# Tuning an antibody against a Microbacterium YCII-related protein

The target, a YCII-related domain-containing protein: MTGEVEENAGMMQFDDLVFVRLIRVADRPTLDAAEGTRVQDAHLAYIHELWRRGVLIAAGPVDDGGEVVGISVMTCPMEEARVLVAADPGVQAGRFTPELTAWQVPAGMLVGGPGVPPRSVAEVLGNS

The starting antibody Fv: VH: QVQLQESGGGLVNLGGSMTLSCVASGFRLNFHLFSWVRQTPEKTLELVAAILPAFDIEYYPDTLKGRVTISRDNAKKTLYLQMSSLNFEDTALYYCARDFQGKTGLAYWGQGTTVTVSS VL: DIELTQSPPSLPVSLGDQVSISCRSSQSFDESDELAYFHWYLQKPGQSPKLVIYKISERASGVPDRFSGSGSGTDFTLKISRVAAEDLGLYFCSQTVLLEETFGSGTKLEIK

In silico complex, binder last:
Amino acid sequence: MTGEVEENAGMMQFDDLVFVRLIRVADRPTLDAAEGTRVQDAHLAYIHELWRRGVLIAAGPVDDGGEVVGISVMTCPMEEARVLVAADPGVQAGRFTPELTAWQVPAGMLVGGPGVPPRSVAEVLGNS
Amino acid sequence: QVQLQESGGGLVNLGGSMTLSCVASGFRLNFHLFSWVRQTPEKTLELVAAILPAFDIEYYPDTLKGRVTISRDNAKKTLYLQMSSLNFEDTALYYCARDFQGKTGLAYWGQGTTVTVSS
Amino acid sequence: DIELTQSPPSLPVSLGDQVSISCRSSQSFDESDELAYFHWYLQKPGQSPKLVIYKISERASGVPDRFSGSGSGTDFTLKISRVAAEDLGLYFCSQTVLLEETFGSGTKLEIK
């Protein structure tokens, strides 16, 4: 008779994340500065709310991505992420479209830091 | 060090089109306000176009809407101004300028490129 | 549309003079607007404009303390306590709201 083998075989644990890319819409409508700012403010406020709810741990604009204008990392299930990202005011206004990828990282390797995402264009520019 | 260099000016016929370029160095384009500002022969300064690249937000004065476009290529660190339906009032020295620490004041200016509209 | 009217349009001076340049806005400046700012520029002969004062009263880097800015509402002032040769040139006030910037009519500071 063999004793019970230890069930913990040393397999590495992974966290399930959602990697979101926001893709610039080709031939998107041109908005004037006030309208563009209003849409961007709504988008930033939405991202901040997702972060406040604990379903988003990172977000930011892409500097060199060309057609990719933003990236976010979400911690909720893929089905929930699809619903939440579709409701983004920037997506709804036709400014960008989302692409979601299931992304696995070693457990604890990527966690939210103390950074607080901005709620408006004015806050990014230092006018809170 | 922050540097801006305009190019693409010259003589252009009435009703013509042209594109000005501004090559930026010493910084990344995102999170800065960029403006094209022109100085008329009478030395008046006027905004022609502005952009916040990180947010794809653009501004044009009402008198220029429909015939000017500001754009950028982040990989080349280059800003562009496309102008069409040029008239004599577009004759000016065109500057590319960048904000001060994201707070709007234009702290960095190029040397300018001259556009002369003739018949 | 905002219009900025500067006064005087030309200001002949002697070196060492104390001078003031006025700028009047056609619309009241709302300091509570987080996207609204007021600035002053100097363009020396043959040079590009240079930021001198931002946010009404803050001196830009390298600007000597003889420069001061003040104002509120529709009325703004740039003062130079002792004019030096390097201060001569064309002064512009400016008002910004986010990406929109309006420049003043200009004041030429020149030797008598």

H: and L: mark the antibody's heavy and light chains, each numbered sequentially, and target residues have no prefix. The site combines helical surfaces (A33 to L44, V121 to L125), P61, the charged R24, R28 and D63, and the tail around N127.

All structures and binding outcomes here are computed, with no experiment behind them. Each round mutates the working design, the best so far.

## Round 1

Problem: H:G102 grazes L125, L:E34 and L:L35 touch A122, and L:E34's backbone hydrogen-bonds to N127. Does H:G102I + L:E34N + L:L35V reduce affinity?

Solution: Yes, predicted affinity falls, so the set is dropped. H:I102 meets L125, but both light-chain positions lose their contacts, which may outweigh that gain.

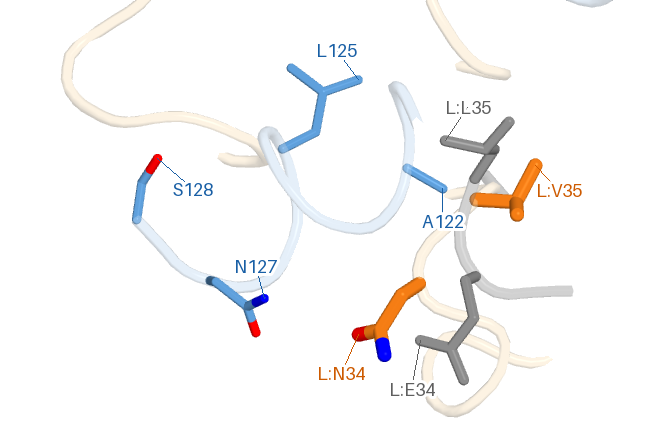
L:E34N + L:L35V near A122 and N127, with old side chains gray, new ones orange and target residues blue. Dashes in these pictures mark polar contacts in a single prediction; a bond that most other predictions lack is treated as absent in the text.

## Round 2

Problem: H:D56 forms salt bridges with R24 and R28, while H:D99 has no stable contact. Keep or cut H:D56E + H:D99Q?

Solution: Keep; predicted binding improves. H:E56 retains both bridges, H:Q99 makes no lasting contact, and H:G102 gains a backbone hydrogen bond with L125. Glutamate's longer reach may suit the arginines, though either mutation could be responsible.

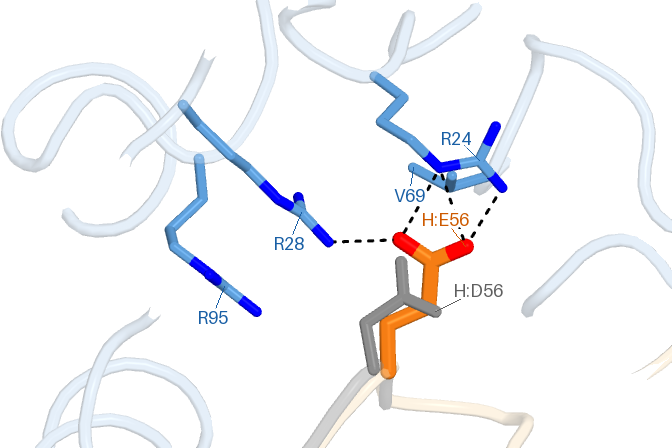
H:D56E near R24, R28 and R95.

## Round 3

Problem: H:F31 touches P61 and V124; H:F55 touches Q40, L44, V121 and V124; L:L98 touches A33 and T37. Is binding worse or better with H:F31Y + H:F55L + L:L98I?

Solution: Worse in the prediction, so none stays. H:Y31 disengages, H:L55 loses L44 and L:I98 loses A33. Thinner hydrophobic packing is a plausible cause.

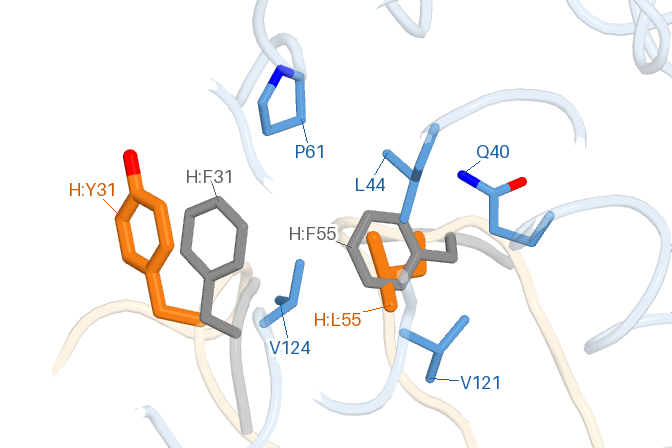
H:F31Y + H:F55L near L44, P61 and V124.

## Round 4

Problem: H:R28 forms a salt bridge with D63, and H:L52 rests against L125. Should H:R28N + H:L52R be a priority?

Solution: No, discard it; predicted binding falls sharply. The complex cannot be modelled reliably, so contacts offer no explanation. Forcing a charge against hydrophobic L125 is one suspect.

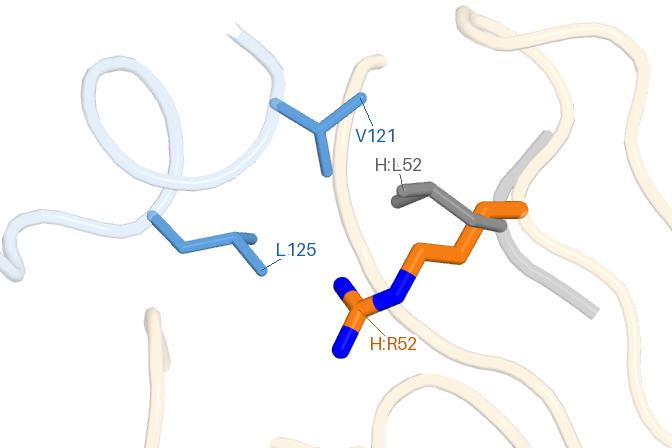
H:L52R near V121 and L125.

## Round 5

Problem: H:F34 has no consistent contact, and L:L35 touches A122. Does H:F34M + L:L35I reduce affinity?

Solution: Yes, computed affinity drops, and the working design stands. Neither new residue engages the target, and H:F31 slips off V124. Replacing H:F34 may shift its loop, but the effects cannot be separated.

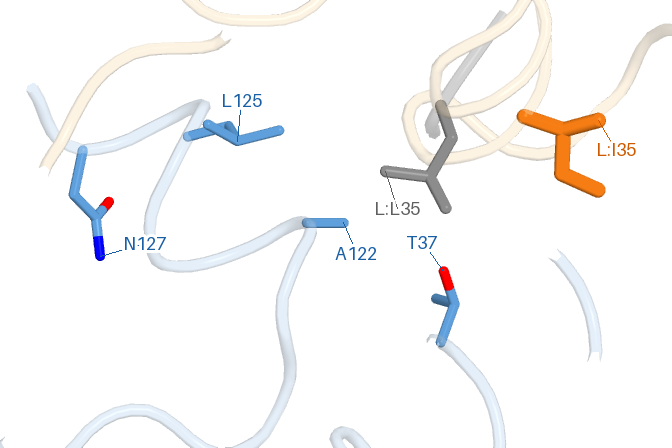
L:L35I near A122, L125 and N127.

## Round 6

Problem: H:R28 pairs with D63, and L:L98 lies against A33 and T37. What is the call on H:R28S + L:L98M?

Solution: Indifferent; predicted binding is about flat, and neither is adopted. H:S28 hydrogen-bonds to D63, while L:M98 moves to V121 and L125. The new contacts may roughly replace the old.

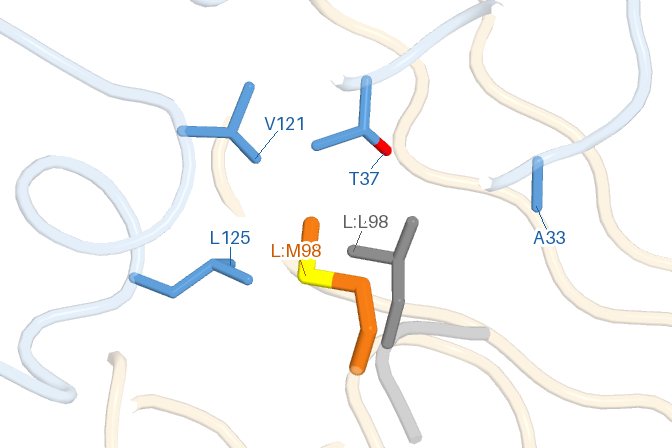
L:L98M near A33, T37, V121 and L125.

## Round 7

Problem: L:E34 and L:L35 sit against A122, with L:E34's backbone bonded to N127. Is binding worse or better with L:E34R + L:L35F?

Solution: Neither; modelled binding hardly moves, so the working design stays. Both positions lose contact, but new hydrogen bonds from H:Q99 to L125 and L:K55 to G126 may compensate.

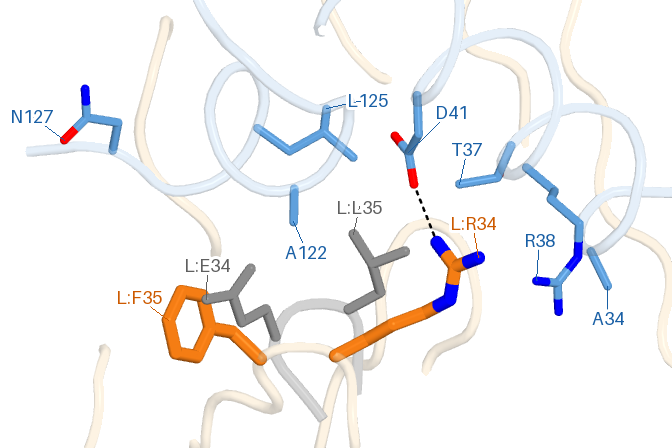
L:E34R + L:L35F near T37, A122 and N127.

## Round 8

Problem: H:E56 bridges R24 and R28, and L:L98 contacts A33 and T37. Does H:E56N + L:L98I deserve priority?

Solution: No, set it aside; predicted binding falls. L:I98 trades A33 for A34, and neutral H:N56 loses both salt bridges. The missing negative charge is the likelier cause.

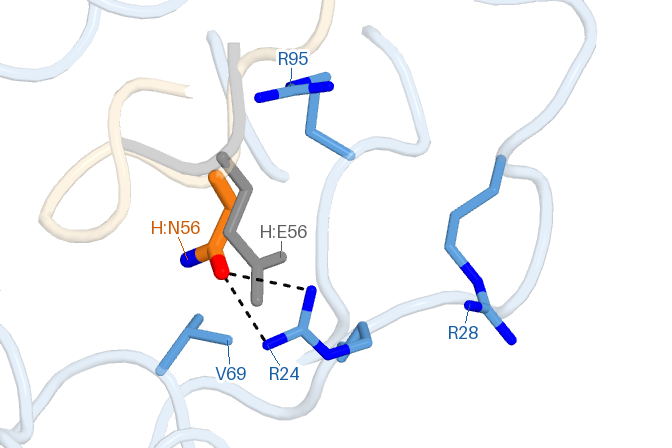
H:E56N near R24, R28 and R95.

## Round 9

Problem: H:F31 contacts P61 and V124, H:Q101 brushes L125, and H:T104 has no regular partner. Does H:F31L + H:Q101N + H:T104A reduce affinity?

Solution: No, predicted affinity rises, and all three are carried forward. The smaller residues only skim the target, while H:N74 and L:Y37 gain hydrogen bonds to the backbones of D63 and N127, respectively. Less bulk may let these neighbors settle.

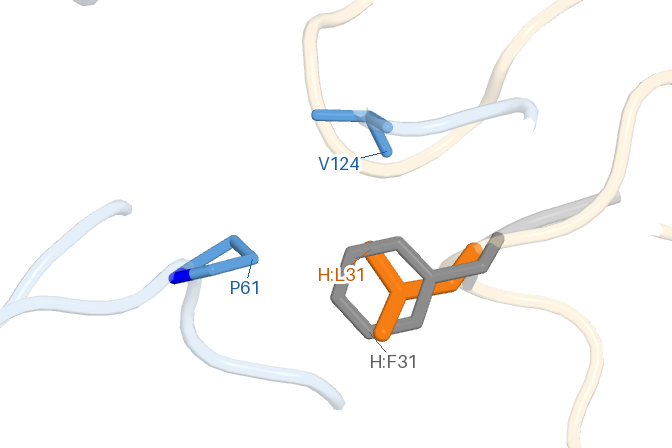
H:F31L near P61 and V124.

## Round 10

Problem: H:N30 hydrogen-bonds to V62's backbone and touches D63, while H:I57 lies along A33, G36, T37 and Q40. Keep or cut H:N30G + H:I57L?

Solution: Cut; predicted binding worsens. Glycine gives up the hydrogen bond, and H:L57 gains V121 but leaves A33 and Q40. Either loss could matter.

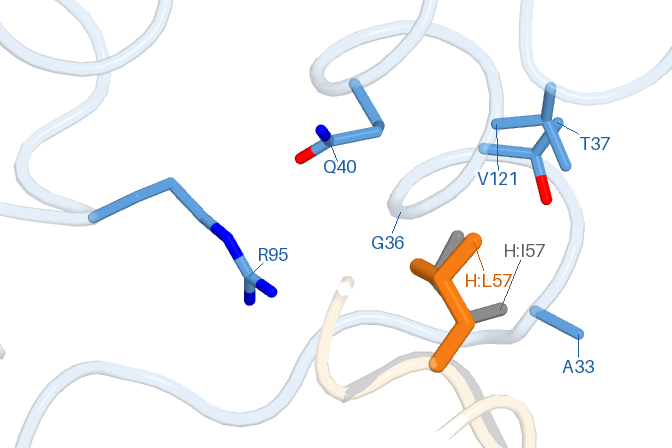
H:I57L near A33, G36, T37, Q40 and V121.

## Round 11

Problem: H:E58 scarcely reaches A33, and L:L35 touches A122. Is binding worse or better with H:E58I + L:L35I?

Solution: Better, by prediction, so both join the working design. H:I58 forms a backbone-to-backbone hydrogen bond with A33, while L:I35 loses contact. Since L:L35I also appears in round 5's setback, H:E58I is the likelier contributor, perhaps by repositioning the backbone.

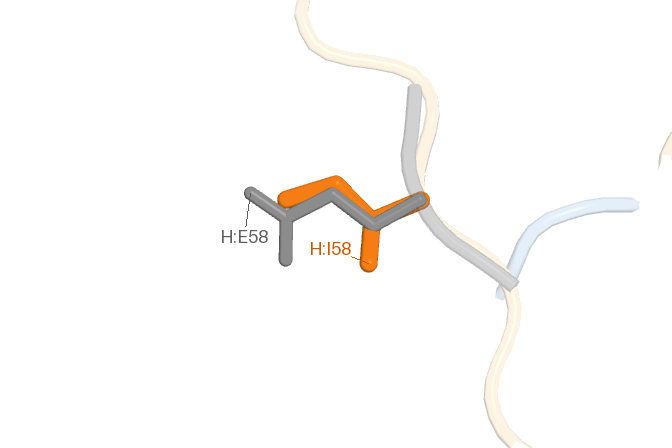
H:E58I, with no target residue close enough to draw.

## Round 12

Problem: H:F55 nestles among Q40, L44, P61, V121 and V124, while L:L99 has no stable contact. Should we prioritize H:F55W + L:L99Y?

Solution: No; expected binding falls, and both are dropped. L:Y99 touches A33 and hydrogen-bonds to T37, but H:W55 loses P61 and H:I58 loses its bond to A33. Tryptophan's bulk may displace the loop.

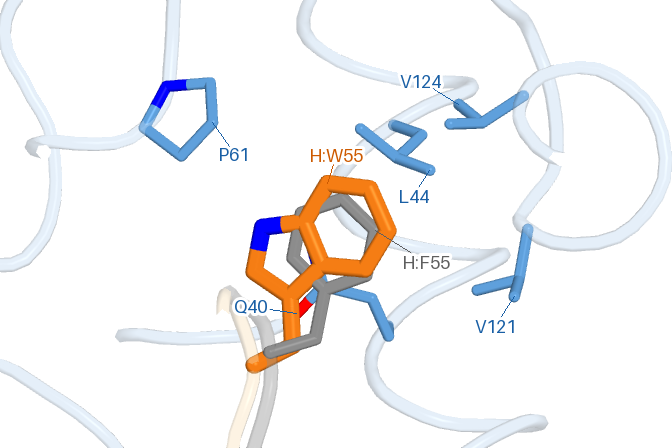
H:F55W near Q40, L44, P61, V121 and V124.

## Round 13

Problem: H:F55 occupies that same pocket, H:I57 touches A33, G36, Q40 and V121, and L:Y37 hydrogen-bonds to N127's backbone. Does H:F55W + H:I57L + L:Y37I reduce affinity?

Solution: Yes, modelled affinity declines, so none is kept. H:W55 loses P61, H:L57 loses A33 and Q40, and L:I37 touches N127 without the hydrogen bond. Each may contribute.

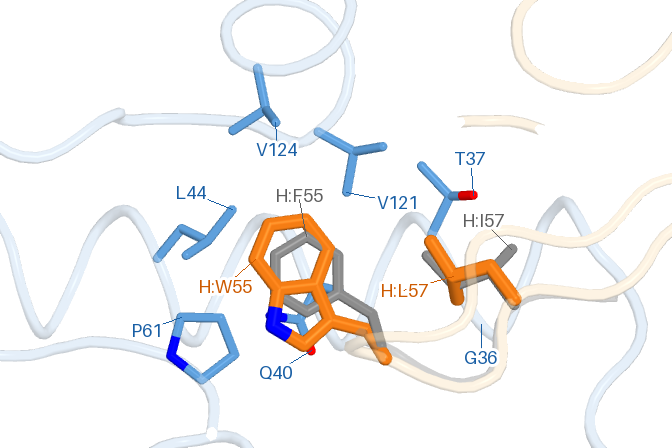
H:F55W + H:I57L near G36, Q40, P61 and V121.

## Round 14

Problem: H:F55 reaches from Q40 to V124, and H:I57 contacts A33, G36, Q40 and V121. What is the call on H:F55W + H:I57L?

Solution: Cut; predicted binding worsens even with L:Y37 intact. H:W55 retains the pocket contacts, but H:L57 exchanges A33 and Q40 for T37, and H:I58's backbone bond disappears. The pair seems to fit the helix less well.

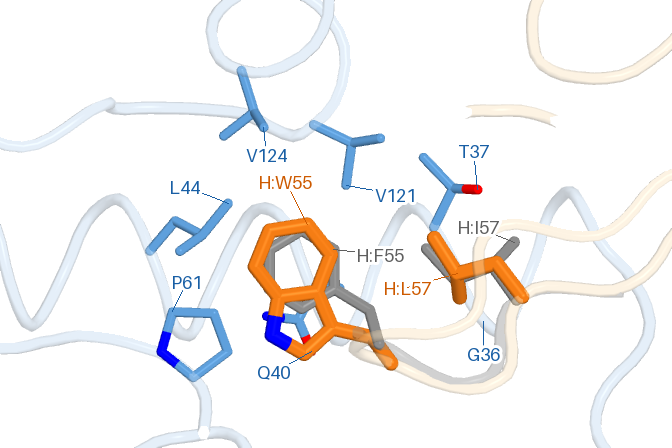
H:F55W + H:I57L near G36, T37, L44 and V124.

## Round 15

Problem: H:F55 fills its pocket beside L44 and P61, while L:F29 makes no lasting contact. Is binding worse or better with H:F55W + L:F29R?

Solution: Worse, as computed, so the working design holds. H:W55 keeps the pocket contacts and L:R29 finds no partner, but H:I57 loses A33 and G36. Crowding by tryptophan is again plausible.

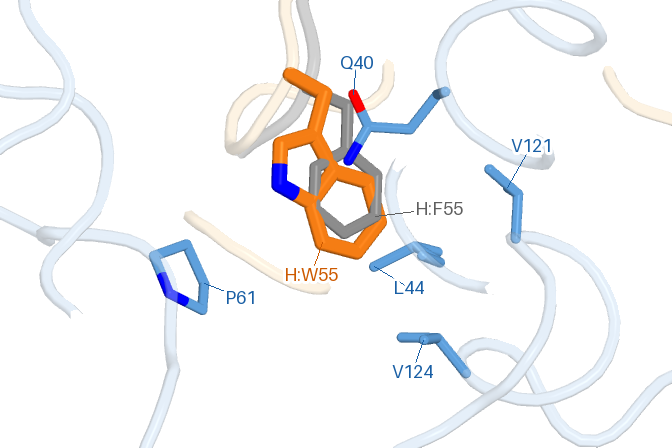
H:F55W near Q40, L44, P61, V121 and V124.

## Round 16

Problem: H:I58 shares a backbone hydrogen bond with A33, and L:L99 has no regular partner. Is H:I58N + L:L99Y worth prioritizing?

Solution: No, reject it; predicted binding falls steeply. L:Y99 touches A33, but H:N58 loses the bond, and H:R28, H:N30 and H:L31 lose contacts with D63, V62 and P61. Such distant losses suggest that the whole binder shifts.

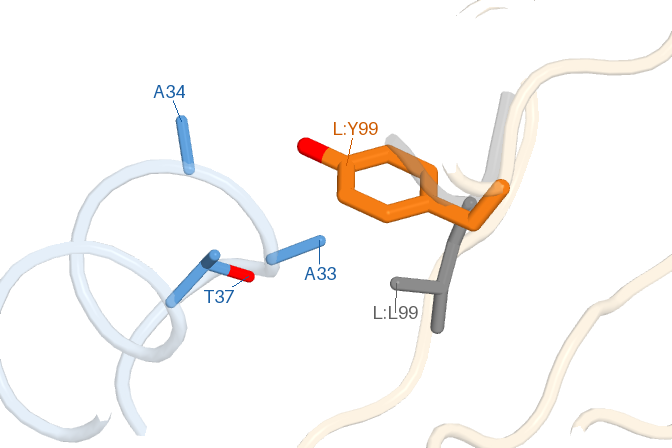
L:L99Y near A33, A34 and T37.

## What this target wants

The best design, from round 11, carries H:F31L + H:D56E + H:E58I + H:D99Q + H:Q101N + H:T104A + L:L35I. It is predicted to bind far better than the start, with a confidently modelled interface.

Its sequence: VH: QVQLQESGGGLVNLGGSMTLSCVASGFRLNLHLFSWVRQTPEKTLELVAAILPAFEIIYYPDTLKGRVTISRDNAKKTLYLQMSSLNFEDTALYYCARQFNGKAGLAYWGQGTTVTVSS VL: DIELTQSPPSLPVSLGDQVSISCRSSQSFDESDEIAYFHWYLQKPGQSPKLVIYKISERASGVPDRFSGSGSGTDFTLKISRVAAEDLGLYFCSQTVLLEETFGSGTKLEIK

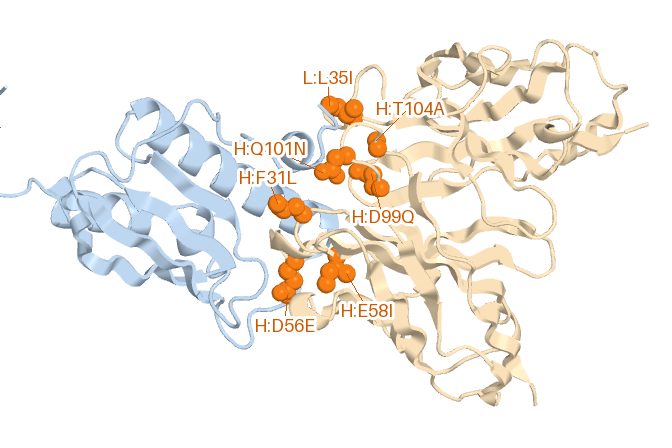
The final complex, with the target pale blue, the binder pale orange and mutated side chains as orange spheres.

The predictions favor an interface centered on the second heavy-chain binding loop. That means hydrophobic H:L52 against L125, phenylalanine at H:55 in the largely nonpolar pocket, and an acid at H:56 facing R24 and R28. Isoleucine at H:57 follows the helix, while H:I58 bonds to A33 through its backbone.

Around this core, they favor polar partners for V62 and D63 (H:R28, H:N30, H:N74) and for N127 (H:Q99, L:Y37). L:34 and L:35 appear more forgiving.

They disfavor designs with tryptophan or leucine at H:55, leucine at H:57 or neutral asparagine at H:56, and especially those with arginine at H:52 or asparagine at H:58. Tyrosine at L:99 adds contacts, yet appears only in designs predicted to be weaker. Every mutation arrives with others, so these preferences remain inferences.